The binder covered a stretch of β-sheet and its neighbouring loops on a conjugal transfer protein from Streptococcus. This surface offered an exposed strand edge, a patch of hydrophobic side chains and several lysines. The binder was a 65-residue minibinder.

Target sequence: MKLIDDTETESEEKEDLDSFLNLFFTNYTTNQENLDLLAKDISALENTTYKSLDYSYYKSDGKKVMAFAQVTFEIAGNTHSENFTLSLQPKDESYFVQSLKHTIPKNYTKTNTTKGDTK

Starting binder: GELDLEGKSAEEIEAILEENGYRLLMIIEPVTEEEVEFFADFFKDEDVELAYDRTENNLVIFEPL

Predicted starting complex, target first:
Amino acid sequence: MKLIDDTETESEEKEDLDSFLNLFFTNYTTNQENLDLLAKDISALENTTYKSLDYSYYKSDGKKVMAFAQVTFEIAGNTHSENFTLSLQPKDESYFVQSLKHTIPKNYTKTNTTKGDTK
Amino acid sequence: GELDLEGKSAEEIEAILEENGYRLLMIIEPVTEEEVEFFADFFKDEDVELAYDRTENNLVIFEPL
């Protein structure tokens, strides 16, 4: 699969984008008021704890960034991974989430042999 | 071949695609008809195909095997 074999994401840019996604998902599960500063019309989750950003990949067209992310949440003592596609717009030396979509990737995590299992 | 992916589960979609020489890359949901054009433009230079399901409001992205 070559969907995310894009070399346009530099290590510094990836670090900034990963940091932003961690900020976003933290507020997505804890604080609607802060989330409103980071995103357009996204409602915070209830009774959900953000655990980690497990995988991220970014593709830019020069004006917008599309992010593909796998994260781990905890709900009622159980953890599960969720995959998202986010549309990000650069704003004020940071980013703003224009949309958040669920993603069901077959190959997003499949051949990373250090994990071992197909989900 | 003709692909009938509308109204199918992710597992059914994957099976149909594999039978027809494709690999499922991802399913994005929910996607409006207006948003399909954004994704199509964003992926236009990739060797992938898009199929939109109006019933489930999801977008299926797949590639040749």

All structures and binding effects described here came from computer modelling, and none was measured.

At the start, the binder's first strand paired with the target backbone between His102 and Lys106, while its second helix lay over target Met66 and Phe68. Each mutant carried swaps in the binder and was compared with the parent, the best design up to that point.

## Mutant 1: positions 14, 23 and 39

Histidine in place of Glu14, glutamine in place of Arg23 and valine in place of Phe39 were together predicted to be deleterious. In the parent, Glu14 formed a salt bridge with target Lys106, Arg23 lay against target Asn107, and Phe39 rested on target Met66. The mutant could not be placed reliably, and no single swap could be blamed.

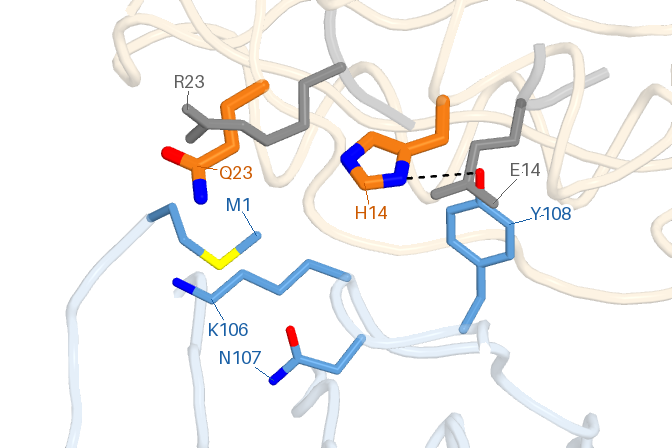
His14 and Gln23 are shown with target Met1, Lys106, Asn107 and Tyr108, with old side chains gray, new ones orange and target residues blue. Each close-up shows one of several predicted models, with close polar atoms joined by dashes; some don't hold up in repeat predictions, and the text doesn't count them.

## Mutant 2: position 38

Methionine in place of Phe38, in the second helix, was predicted to be beneficial. The ring had only grazed target Lys64, Met66 and Ser87, and methionine made no lasting contact. Binder Glu14 also lost its hold on target Lys106, so the contacts did not explain the gain. This mutant became the parent.

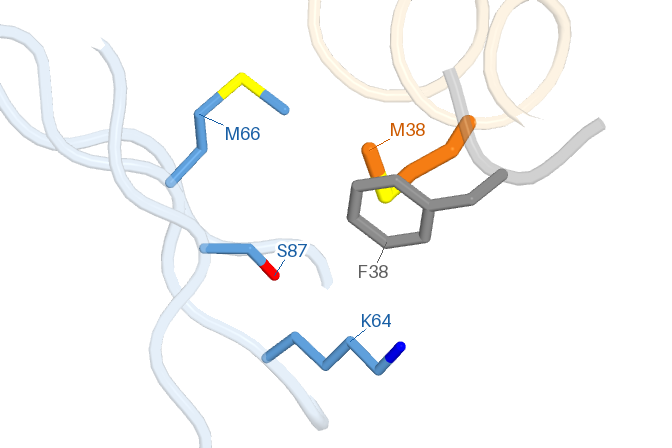
The swap to Met38 is shown with target Lys64, Met66 and Ser87.

## Mutant 3: position 26

With tryptophan in place of Met26, in the pairing strand, the predicted effect was deleterious. Methionine had nestled against target Phe68 and Thr103. Tryptophan kept both and reached target Tyr57 and Pro105, but the rigid ring may have fitted less comfortably than a flexible chain.

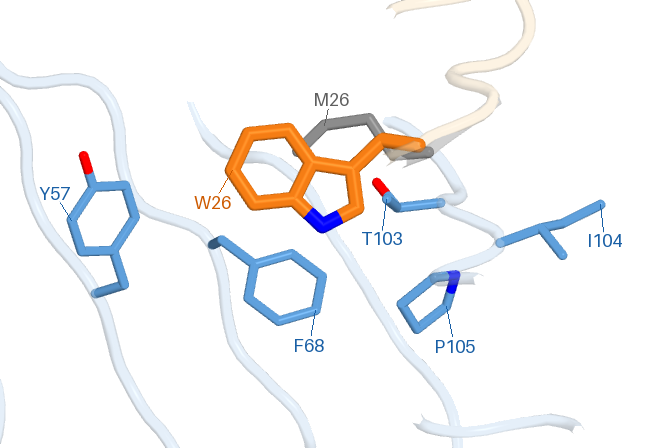
The swap to Trp26 is shown with target Tyr57, Phe68, Thr103, Ile104 and Pro105.

## Mutant 4: positions 27, 29 and 43

Alanine in place of Ile27, threonine in place of Glu29 and tyrosine in place of Phe43 were predicted to be strongly deleterious as a set. Ile27 and Glu29 had paired through their backbones with target Ile104 and His102, while Phe43 touched target Lys59 and Phe68. No dependable complex emerged. Lost bulk on the strand or a hydroxyl in the hydrophobic patch could have contributed.

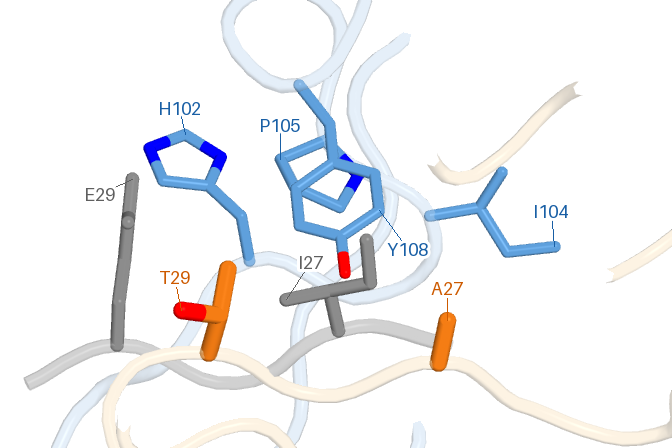
Ala27 and Thr29 are shown with target His102, Ile104, Pro105 and Tyr108.

## Mutant 5: position 42

A beneficial effect was predicted for methionine in place of Phe42. This second-helix side chain still lay across target Lys59, Ser60, Asp61, Lys64 and Met66, losing only Val65. Elsewhere, binder Glu14 regained its salt bridge with target Lys106, and binder Arg23 and Leu24 engaged target Asn107. The gain may therefore have reflected how the whole binder settled. Met42 was carried forward.

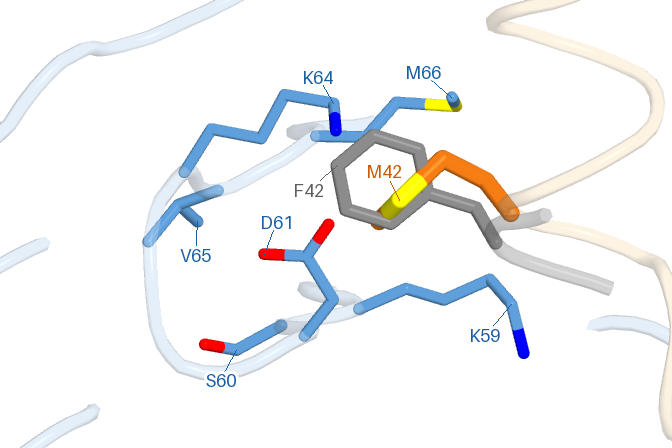
The swap to Met42 is shown with target Lys59, Ser60, Asp61, Lys64, Val65 and Met66.

## Mutant 6: position 46

Isoleucine in place of Glu46 was predicted to be strongly deleterious. This loop glutamate had touched target Leu3 and formed a salt bridge with target Lys59, though it also sat near the like-charged target Glu8. The mutant had no reliable binding geometry, suggesting that the salt bridge outweighed that repulsion.

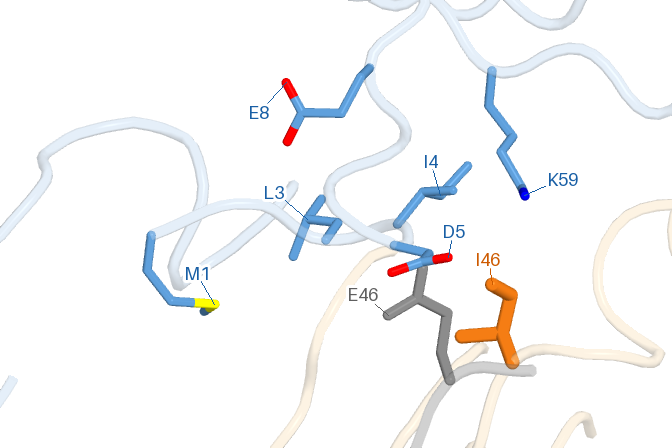
The swap to Ile46 is shown with target Met1, Leu3, Ile4, Asp5, Glu8 and Lys59.

## Mutant 7: position 27

Valine in place of Ile27 was predicted to be deleterious. The backbone hydrogen bond to target Ile104 survived, but side-chain packing against it disappeared, as did the packing of binder Leu25 on target Asn107. Valine, one carbon smaller, probably fell short of its partner.

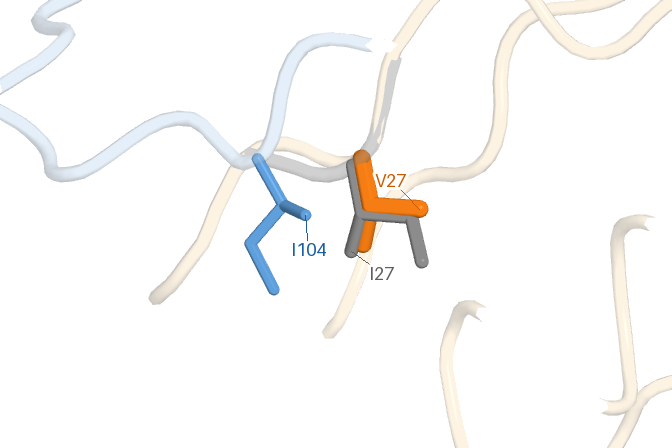
The swap to Val27 is shown with target Ile104.

## Mutant 8: positions 42, 46 and 65

Phenylalanine in place of Met42, aspartate in place of Glu46 and glutamine in place of Leu65 were jointly predicted to be beneficial. The restored ring covered much the same surface as methionine, apart from target Lys64, and position 65 stayed off the interface. Aspartate gave up the contact with target Leu3 but kept the salt bridge to Lys59 without approaching Glu8. Binder Asp41 also no longer sat close to target Asp61. Less repulsion was a plausible explanation, though no swap was isolated. All three passed into the parent.

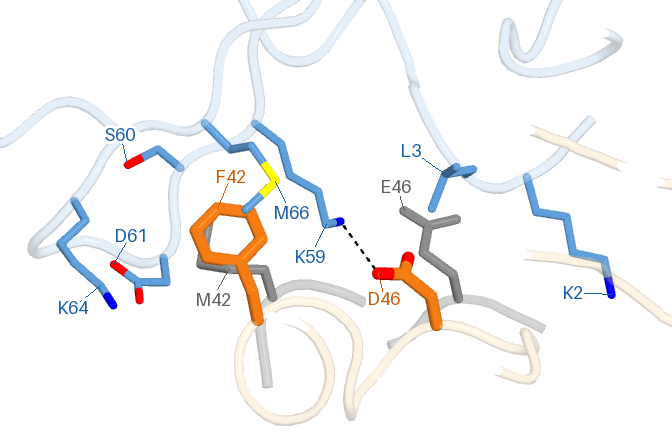
Phe42 and Asp46 are shown with target Lys2, Leu3, Lys59, Ser60, Asp61, Lys64 and Met66.

## Mutant 9: position 30

Arginine in place of Pro30, just beyond the pairing strand, gave a mutant predicted to be beneficial. Both residues made a backbone hydrogen bond to target Lys101, and neighbouring binder Glu29 now leaned on target Ile104. Removing proline's constraint may have let the strand end settle better. Arg30 was kept.

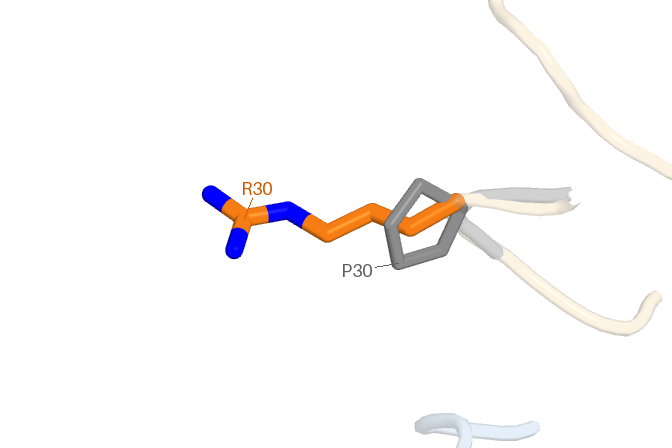
The swap to Arg30 is shown, with no target residue near enough to draw.

## Mutant 10: position 9

Threonine in place of Ser9 was predicted to be neutral. Neither loop residue engaged the target, although a backbone pairing between binder Leu24 and target Asn107 lapsed. The parent was unchanged.

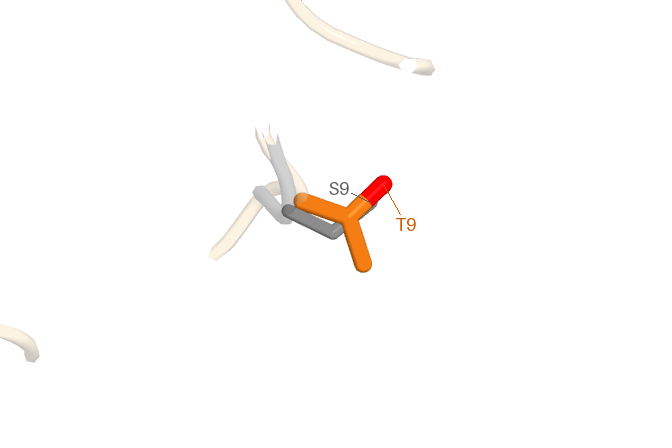
The swap to Thr9 is shown, with no target residue within drawing range.

## Mutant 11: position 19

The prediction for lysine in place of Glu19 was neutral. This first-helix position had no lasting target contact with either charge, which probably explained the indifference. Glu19 stayed.

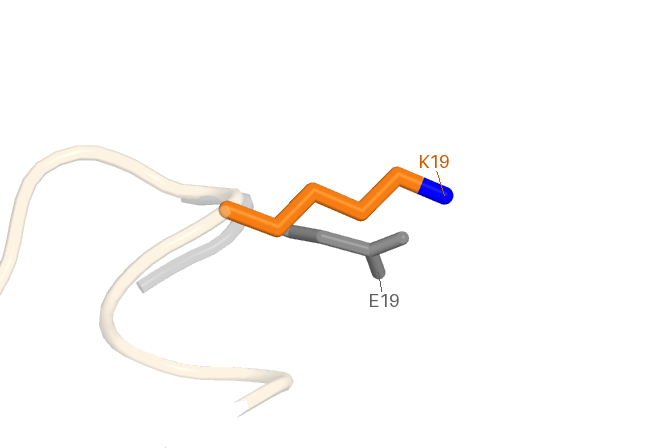
The swap to Lys19 is shown, with no target residue close enough to appear.

## Mutant 12: positions 10, 29 and 46

Combining methionine in place of Ala10, asparagine in place of Glu29 and phenylalanine in place of Asp46 was predicted to be strongly deleterious. Ala10 and Glu29 had both touched target Ile104, with Glu29 also pairing with His102, and Asp46 had bridged to target Lys59. The binder's placement became uncertain. Losing the acid echoed the Ile46 result, but the other swaps might also have mattered.

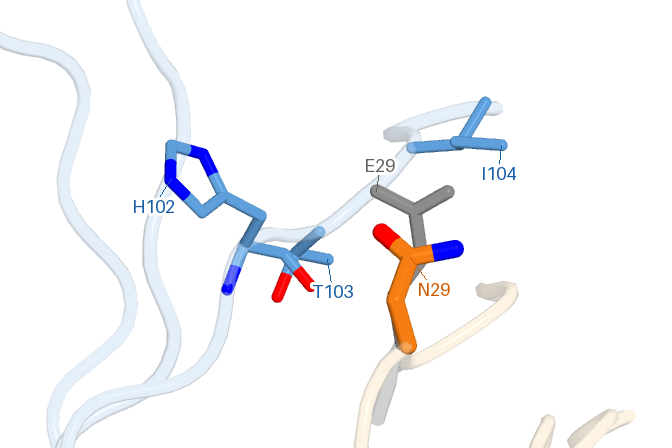
Asn29 is shown with target His102, Thr103 and Ile104, with the mutant overlaid on the parent's pose.

## Mutant 13: position 14

Methionine in place of Glu14, in the first helix, was predicted to be neutral. The salt bridge to target Lys106 gave way to a glancing contact, and binder Arg23 and Leu24 lost nearby interactions, while binder Phe39 gained packing on target Thr85. That salt bridge thus appeared dispensable, though the parent kept Glu14.

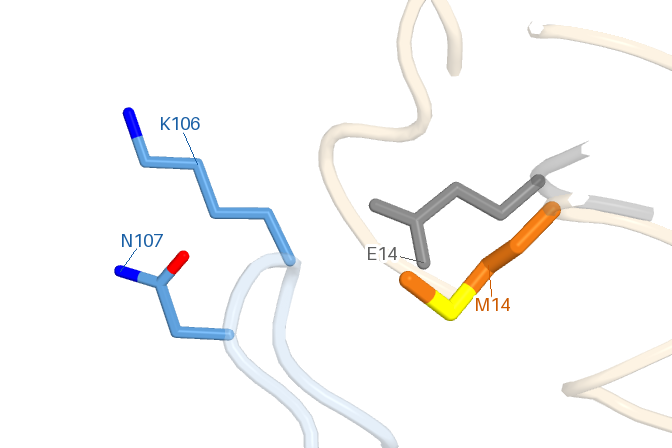
The swap to Met14 is shown with target Lys106 and Asn107.

## Mutant 14: positions 39, 47 and 55

Tyrosine in place of Phe39, glycine in place of Asp47 and valine in place of Thr55 were predicted to be beneficial together. Tyrosine rested on target Met66 as phenylalanine had, position 47 still only brushed target Met1, and position 55 remained clear of the target. The contacts offered no explanation. This mutant became the parent.

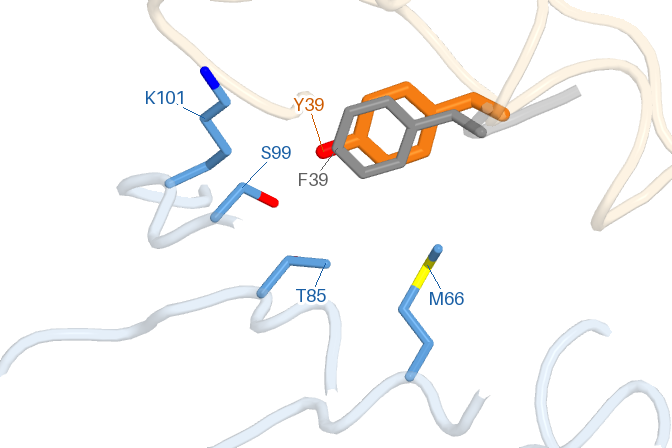
The swap to Tyr39 is shown with target Met66, Thr85, Ser99 and Lys101.

## Mutant 15: positions 24, 29 and 42

For glutamine in place of Leu24, aspartate in place of Glu29 and tyrosine in place of Phe42, the predicted effect was strongly deleterious. The binder shifted. Position 24 lost its hydrogen bond to target Asn107, and the shorter Asp29 no longer reached target Ile104. Tyr42 left target Lys59, Ser60 and Asp61, lying instead on Lys64, Val65 and Met66. Binder Glu14 and Met38 also lost contacts, and the damage could not be traced to one swap.

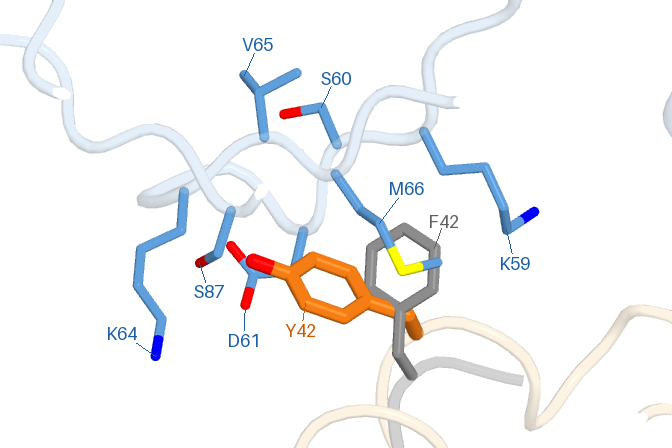
The swap to Tyr42 is shown with target Lys59, Ser60, Asp61, Lys64, Val65, Met66 and Ser87.

## Mutant 16: position 26

In this later parent, tryptophan in place of Met26 was predicted to be strongly deleterious. Methionine had touched target Leu3, Phe68, Thr103 and Tyr108, whereas tryptophan kept only the last two. Packing was also lost between binder Ile27 and target Ile104, and between binder Met38 and target Met66. As before, the ring seemed to fit this site poorly.

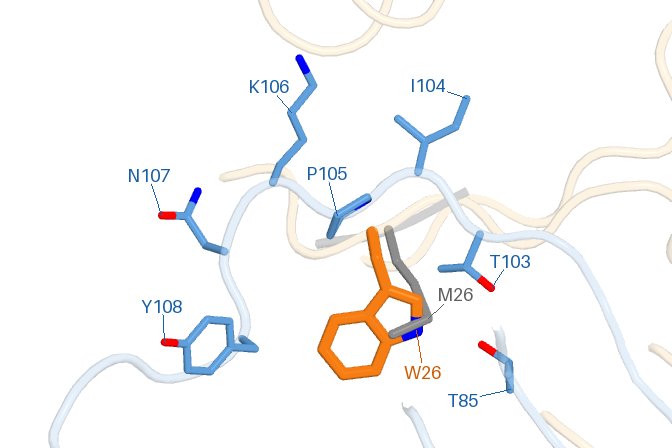
The swap to Trp26 is shown with target Thr85, Thr103, Ile104, Pro105, Lys106, Asn107 and Tyr108.

## The resulting design

Mutant 14 was the best overall, with a confidently modelled interface and a large predicted improvement over the start. It carried Arg30, Met38, Tyr39, Asp46, Gly47, Val55 and Gln65, with position 42 back at phenylalanine.

Final binder: GELDLEGKSAEEIEAILEENGYRLLMIIERVTEEEVEMYADFFKDDGVELAYDRVENNLVIFEPQ

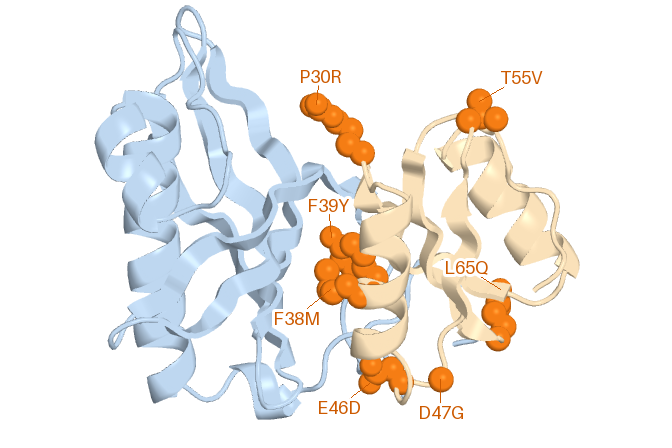
The final complex is shown with the target pale blue, the binder pale orange and side chains that differ from the start as orange spheres.

## What the target wants

The predictions favored a binder strand paired along target His102 to Asn107, with flexible methionine at binder position 26 against target Phe68 and Thr103, and isoleucine at 27 to reach target Ile104. Arginine was preferred to proline at 30. Glutamate at 29 looked worth keeping, though it was only ever replaced alongside other swaps.

In the second helix, the favored designs covered target Met66 and its surroundings with methionine at 38, an aromatic ring at 39, phenylalanine or methionine at 42, and phenylalanine at 43. They also held an acid at 46 opposite target Lys59. Binder positions 9, 14 and 19 tolerated the single swaps tried.

The clearest things to avoid, by prediction, were tryptophan at 26, a smaller side chain at 27 and a hydrophobic residue at 46.